How does a nanobody grip a surface where small hydrophobic side chains and exposed backbone lie among charged residues? That was the problem posed by this site on a SnoaL-like domain-containing protein, which spans helices, a short loop and a neighbouring strand.

Target sequence: MTVTTESRESRNIEATKAIYAAVPAGDLDTALHHLDPDVRITYYGTEKIPYAGDYRGIDEAMTFFAKVGQAIEIVEMEPWKFIAQGDDLATWGRQRFRRLATGHEWESEFAHIITLRDGRWLHFRDFMNSALTLQAFS

Starting nanobody: QLQLVESGGGLVQAGGSMRLSCAASGFTSNYWMGWHRQAPGKQRELVAKIFSIGTAYDDSVKGRFTISRDNTKNTVYLQMNSLKVEDTAVYYCAAPVVQNFKATDYWGQGTQVTVSS

Here is the predicted structure of the unmutated complex.
């Protein structure tokens, strides 16, 4: 008897955890491997946040990750909860950031709303404390 | 066992060039690597960072310093051109240690770069 079969929800959580581990390490090839070819990444904010925007497809996702990596360092990524149903996943927690240009650090709680397809991110929406983030880029 | 070993530092005249190297053991080639520096009386600051799909530089070194990586040797380089006296610092190689979604910096021993006028 084998116990290696996992639920869709469990696989989706594990894929998301893999991205969460990879991004702070700068392992963006692993992160990109977990994205659907038609992925959409939505980061809310104004143009003062260099990586804010709506990114569609792998090439634009690469642009998003490059802009993030050029602007900030994710010093800590701490998800508190994962709630999954089918291909929908909500997770929330907190992150600690450092702005590369200034060395300024700040913390923000986050909520990520994620739709997956075949164990890969299809739409990622990043809800952050925009006020604190705008202050870091002021 | 994790190890970062810097080499290539020393004394150089202003306007000169120098290349730093950092050999990594026990780190995957996918992780970012980078250089920080600490001048006397100052905090350690980022100089340059290379990650799997890009690079980032402190504004004070853009156009003068270039970070690169040889993944077959797991070695990162910092080419420093047009050196200024204010570039004098101990330069540290860094890479992440990732545990429970937390990335903390692992540091080499550092190498002194002294730029004379």
């Amino acid at each position: 008897m084998t116990v290696t079969t996992e639920s869709r929800e469990s696989r989706n959580i594990e894929a998301t955890k893999a991205i969460y581990a990879a991004v702070p390490a700068g392992d963006l090839d692993t992160a990109l491997h977990h994205l659907d070819p038609d992925v959409r990444i939505t980061y809310y904010g104004t143009e003062k946040i260099p990586y804010a925007g709506d990114y569609r497809g792998i090439d634009e996702a690469m642009t998003f990750f490059a802009k993030v990596g050029q602007a900030i360092e994710i010093v800590e990524m701490e998800p508190w909860k994962f709630i999954a149903q089918g291909d929908d996943l909500a997770t929330w927690g907190r992150q600690r950031f450092r702005r590369l240009a200034t060395g300024h650090e700040w913390e923000s709680e986050f909520a990520h709303i994620i739709t997956l397809r075949d164990g890969r991110w299809l739409h990622f929406r990043d809800f952050m404390n925009s006020a604190l983030t705008l202050q870091a880029f002021s | 066992q994790l190890q970062l070993v810097e080499s290539g530092g020393g004394l150089v005249q202003a306007g000169g060039s120098m290349r730093l190297s950092c050999a990594a053991s026990g780190f995957t080639s996918n992780y970012w690597m980078g250089w920080h520096r600490q001048a006397p009386g100052k905090q350690r600051e980022l100089v340059a960072k290379i990650f799997s799909i890009g690079t980032a530089y402190d504004d004070s070194v853009k156009g003068r310093f270039t970070i690169s990586r040889d993944n077959t040797k797991n070695t990162v380089y910092l080419q420093m051109n047009s050196l200024k006296v204010e570039d004098t610092a101990v330069y540290y190689c860094a890479a992440p240690v990732v545990q429970n979604f937390k990335a903390t910096d692992y540091w080499g021993q550092g190498t002194q770069v002294t730029v004379s006028s």

All structures and outcomes here were computed, by comparing predicted interfaces, and none was measured. Numbering runs sequentially along each chain, with no antibody scheme. Each trial was built on and compared with the baseline, the best design up to that point.

Trial 1 evaluated A56L, and the result was a looser predicted binder than the baseline. Ala56, in CDR2, had rested against the target's Gln70. The mutant could not be placed reliably, so its contacts are unknown, but leucine may have needed more room than that spot offered.

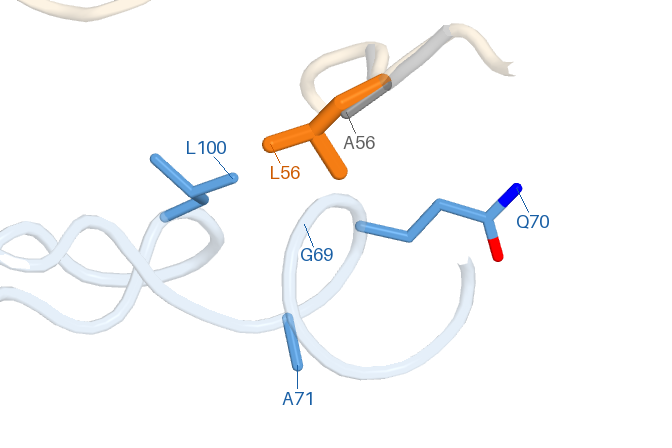
A56L overlaid on the baseline pose, with the old side chain gray, the new one orange, and target residues including Gln70 blue. The close-ups each come from a single predicted structure, whose polar contacts are dashed; the description keeps to bonds found in a majority of the models.

In trial 2, predicted binding after F51D was worse than the baseline's. Phe51 of CDR2 had covered the target's Leu28 and Gly69, and no dependable complex emerged with aspartate. Burying a carboxylate there would probably cost hydration while surrendering the ring's packing.

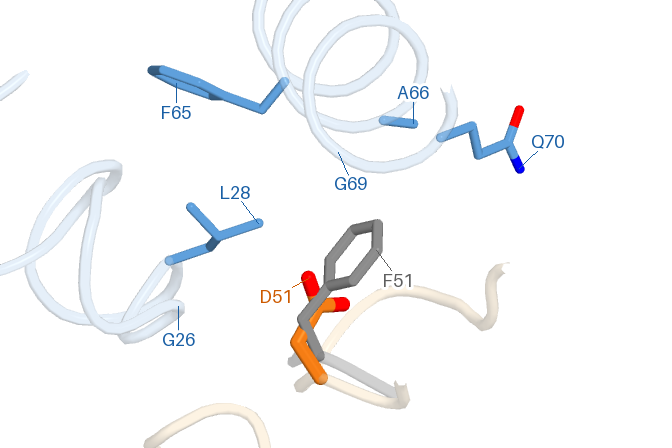
F51D beside target Leu28, Ala66, Gly69 and Gln70.

The W32D+F101Q mutant of trial 3 honestly looked like a step backward in the model. Trp32 of CDR1 had lain on target Ala25 and Gly26, hydrogen-bonding to the backbone of Pro24 and Ala25. Phe101 of CDR3 had nestled among target Lys17, Tyr20, Ala21, Met77 and Pro79. With both rings gone the binding mode was uncertain, and the blame could not be divided.

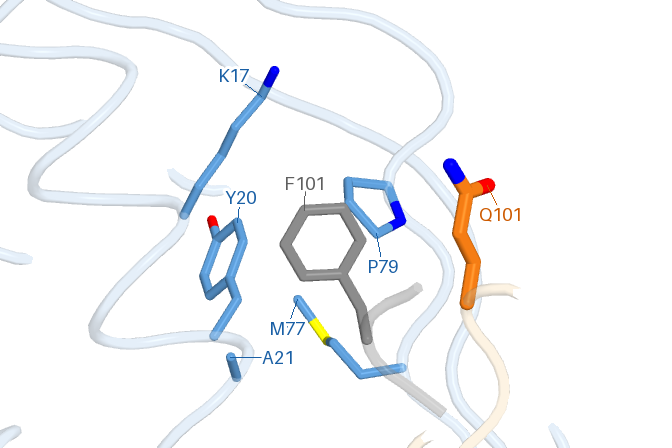
F101Q overlaid on the baseline pose, near target Tyr20, Met77 and Pro79.

Trial 4 tested W32Y, which gave a nanobody expected to bind more loosely than the baseline. No trustworthy arrangement was found, so aromatic character alone was evidently insufficient. Tyrosine may have been unable to reproduce the indole's hydrogen bond to the backbone of target Pro24.

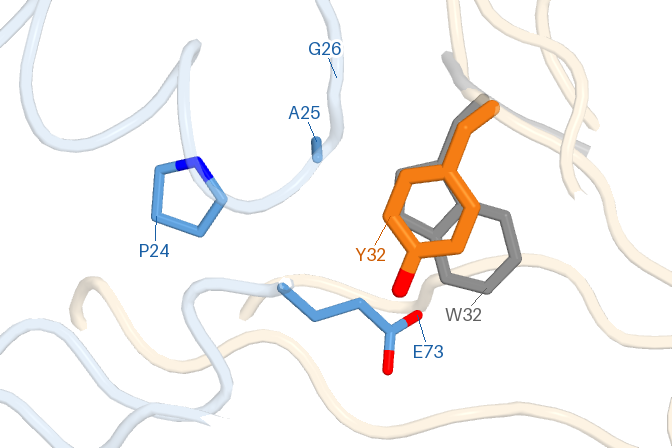
W32Y beside target Pro24, Ala25, Gly26 and Glu73.

Computed binding after F101V, in trial 5, fell below the baseline's. The variant had no convincing placement. I suspect that a short, branched valine could not span the hollow that phenylalanine had occupied between target Tyr20 and Pro79.

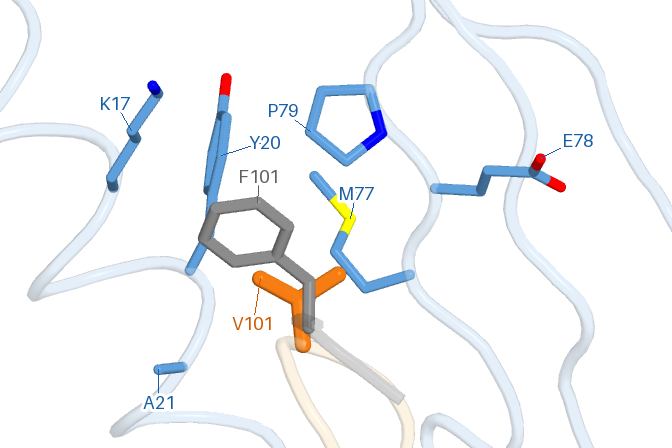
F101V among target Lys17, Tyr20, Ala21, Met77 and Pro79.

In trial 6, N30T+I53G looked like a predicted setback. Asn30 of CDR1 had touched target Asp27, while Ile53 of CDR2 had sat on target Leu28, Phe65 and Ala66. Glycine would leave that hydrophobic patch uncovered and loosen the loop, though the paired mutations and an unresolved pose kept this conjectural.

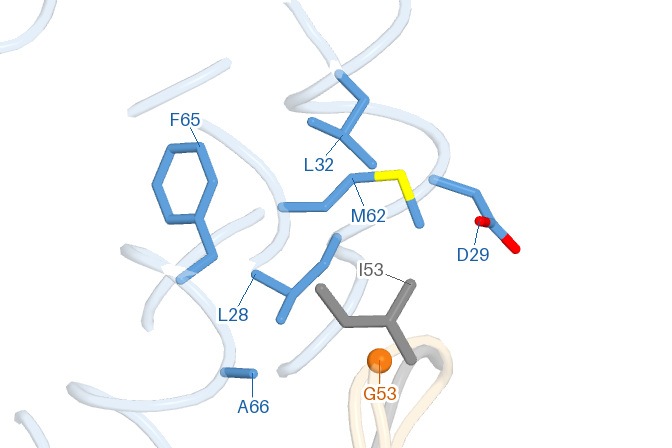
I53G overlaid on the baseline pose, near target Leu28, Phe65 and Ala66.

Trial 7 took N30T alone, and the modelled binder was weaker than the baseline. Its orientation was again uncertain, even with the nanobody's Ile53 intact. Threonine's branching may have disturbed CDR1 or its fit against target Asp27.

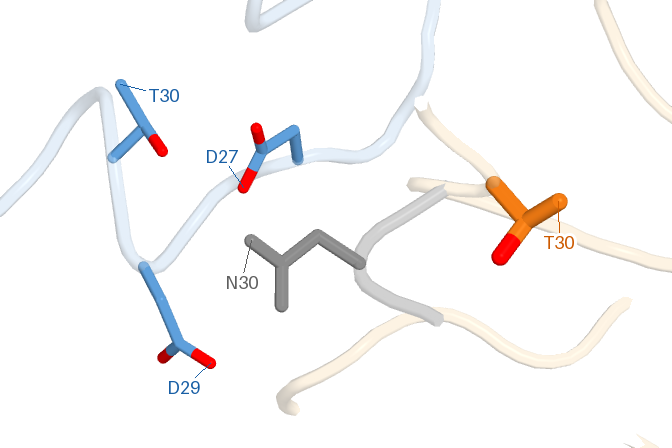
N30T overlaid on the baseline pose, near target Asp27, Asp29 and Thr30.

With A56L+F101H in trial 8, predicted binding was poorer than the baseline's. The mutations altered the residues facing target Gln70 and the hollow by Tyr20, and no new contacts could be trusted. Histidine is smaller and more polar than phenylalanine, but A56L had already been unfavorable alone, so histidine's own effect remained open.

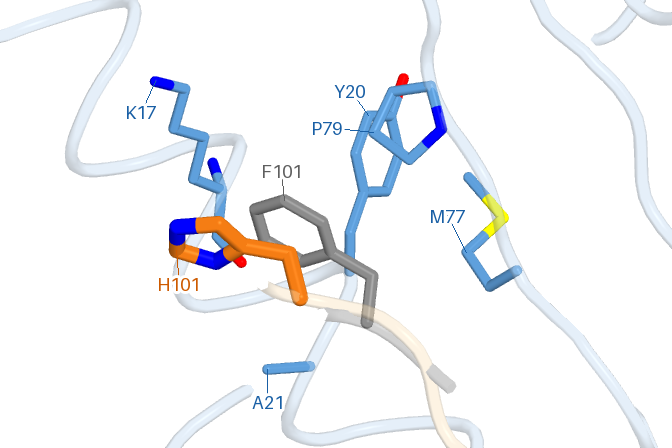
F101H among target Lys17, Tyr20, Ala21, Met77 and Pro79.

The F101Y mutant of trial 9 looked like an improvement in the prediction, and it became the baseline. The nanobody's Tyr101 kept all of phenylalanine's packing partners and the main-chain hydrogen bond to target Met77. Elsewhere, its Trp32 lost the hydrogen bond to target Pro24. These contacts did not explain the gain, although a hydroxyl might suit a partly exposed edge of the hollow.

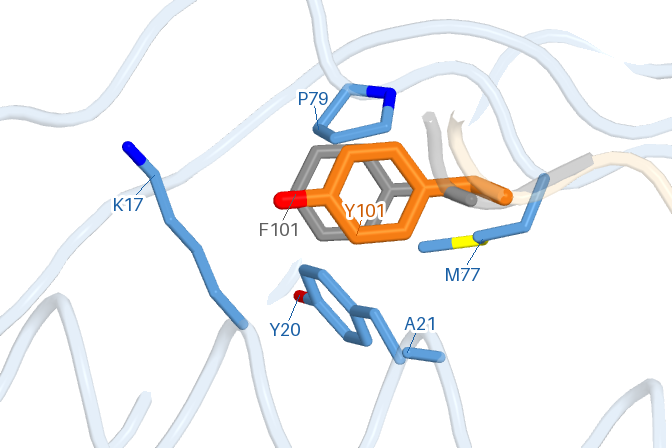
F101Y among target Lys17, Tyr20, Ala21, Met77 and Pro79.

Trial 10 examined I53H+K102H and yielded a looser predicted binder than the baseline. There, Lys102 of CDR3 had formed a salt bridge with target Glu76, which a mostly neutral histidine would hardly maintain. The other histidine brought polarity to the patch around target Leu28. Either could have mattered, and the mutant's geometry was too doubtful to say.

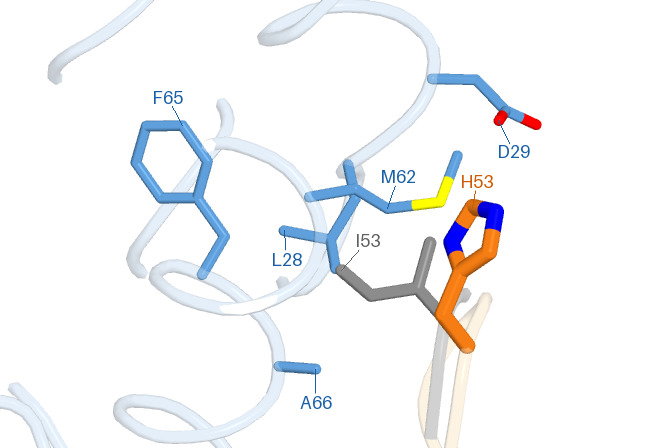
I53H beside target Leu28, Met62, Phe65 and Ala66.

Modelled binding after S52I, in trial 11, was far worse than the baseline's. Ser52 of CDR2 had hydrogen-bonded to the backbone of target Gly26, Leu28 and Asp29. Isoleucine has no hydroxyl and probably crowded this close approach to the loop; no credible complex was obtained.

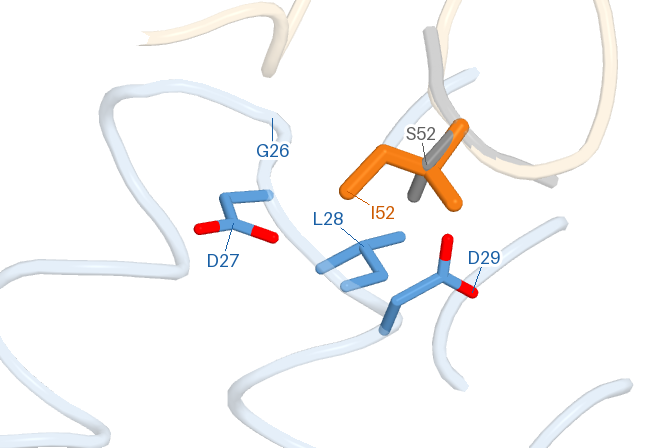
S52I overlaid on the baseline pose, beside target Gly26, Asp27, Leu28 and Asp29.

Frankly, Y31N in trial 12 looked like a step back in predicted binding. Tyr31 of CDR1 had leaned on target Ala25 and Asp27. Asparagine was perhaps too short to cover both, though its position could not be established.

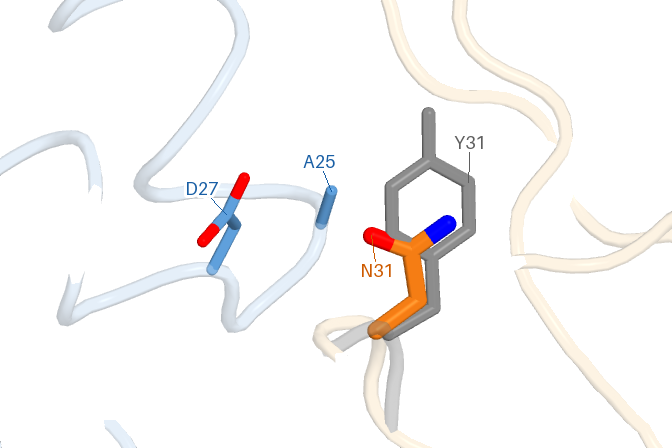
Y31N beside target Ala25 and Asp27.

Trial 13 evaluated W32R+Q99E, and the result was predicted to bind far more tightly than the baseline, so both mutations were carried forward. The nanobody's Arg32 still lay on target Ala25 and Gly26. It lacked tryptophan's main-chain bond to Ala25, but hydrogen-bonded to the Pro24 backbone and formed a salt bridge with target Glu73. A long, cationic hydrogen-bond donor seemed to suit this spot in a way that tyrosine and aspartate could not.

The surroundings shifted too. The nanobody's Lys49 engaged target Glu73 and the Ile72 backbone, its Val98 reached target Pro24, and its Asp105 no longer sat near the like charge of Glu73. Meanwhile its Asn30 left target Asp27, and its Ser52 lost the bond to target Leu28. Position 99 in CDR3 made no lasting contact before or after, making arginine the likelier cause, although no variant separated the two.

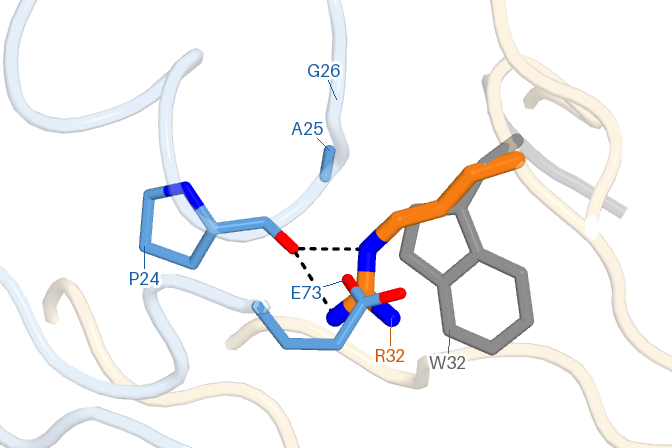
W32R beside target Pro24, Ala25, Gly26 and Glu73.

In trial 14, computed binding after F51V+I53Y was far below that of the new baseline. The nanobody's Phe51 had been touching target Leu28, Ala66, Gly69 and Gln70, whereas valine held no consistent contact. Its Tyr53 kept target Leu28, Phe65 and Ala66 but lost Met62, and its Thr55 backbone lost a hydrogen bond to target Gln70. Together, the mutations apparently unseated part of CDR2.

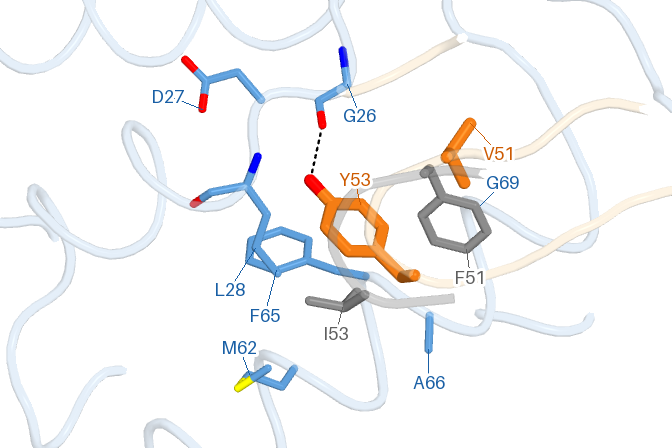
F51V+I53Y near target Leu28, Met62, Phe65, Ala66 and Gly69.

The F51I mutant of trial 15 looked like a loss in the model. Isoleucine retained target Leu28 but no longer reached Ala66, Gly69 or Gln70. Taken with aspartate and valine, this suggested that the position needed the ring's reach as well as its hydrophobicity.

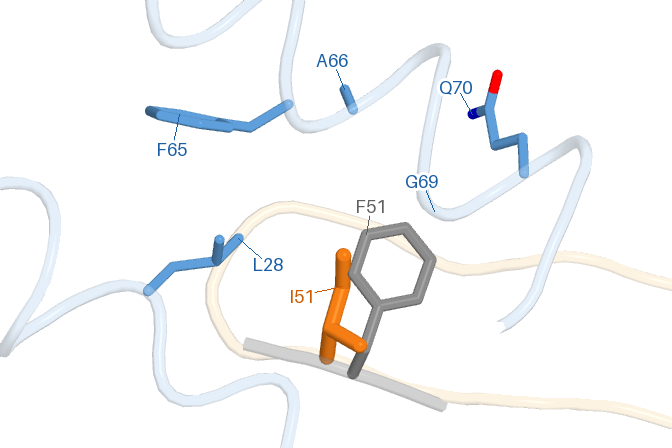
F51I beside target Leu28, Ala66, Gly69 and Gln70.

Trial 16 tested P96F, giving a far looser predicted binder than the baseline. Pro96 of CDR3 had only grazed target Pro24 and Ala25, and the mutant could not be positioned with confidence. Such light contact hardly explained the loss; proline may have held the loop in shape, or phenylalanine may not have fitted.

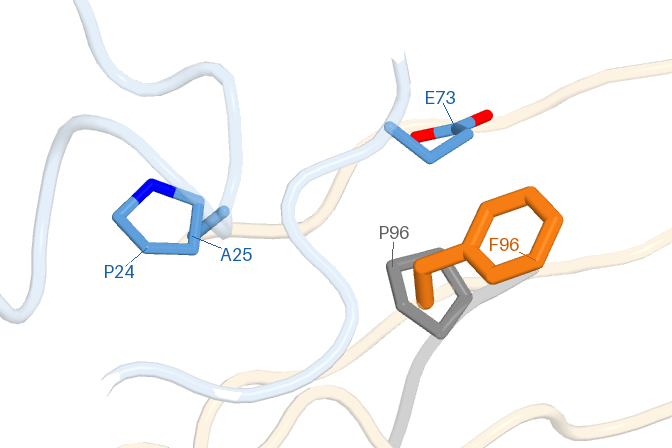
P96F near target Pro24, Ala25 and Glu73.

The best design overall was that of trial 13, carrying W32R+Q99E+F101Y, and its confidently modelled interface ranked far above the start.

Final nanobody: QLQLVESGGGLVQAGGSMRLSCAASGFTSNYRMGWHRQAPGKQRELVAKIFSIGTAYDDSVKGRFTISRDNTKNTVYLQMNSLKVEDTAVYYCAAPVVENYKATDYWGQGTQVTVSS

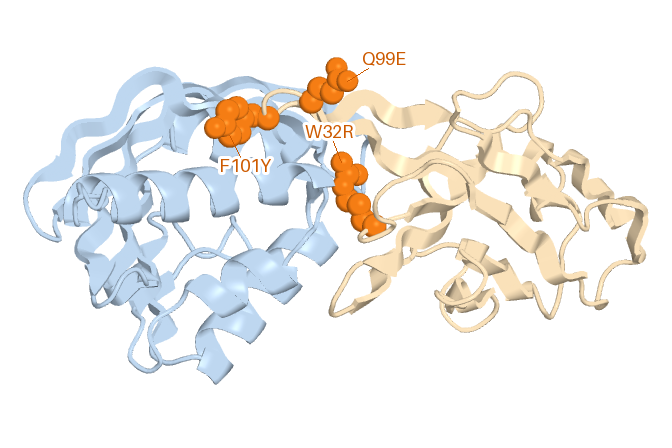
The final complex, with the target pale blue, the nanobody pale orange and the side chains of W32R+Q99E+F101Y as orange spheres.

The predictions favored a binder that covered this target's hydrophobic patches while pairing with its exposed backbone and charges. In CDR2, that meant a broad ring at 51 and an aliphatic residue at 53 around target Leu28, a small hydrogen-bonding serine at 52, and a compact alanine at 56. In CDR1, they favored asparagine at 30, tyrosine at 31 and arginine at 32, which joined the nanobody's Lys49 in pairing with target Glu73. In CDR3, they favored proline at 96 and tyrosine at 101 beside target Tyr20, supported by main-chain bonds to target Val75 and Met77 and a salt bridge from the nanobody's Asp105 to target Arg98. They argued against added bulk at binder positions 52, 56 and 96, smaller side chains at 31, 51 and 101, and treating one aromatic residue as interchangeable with another.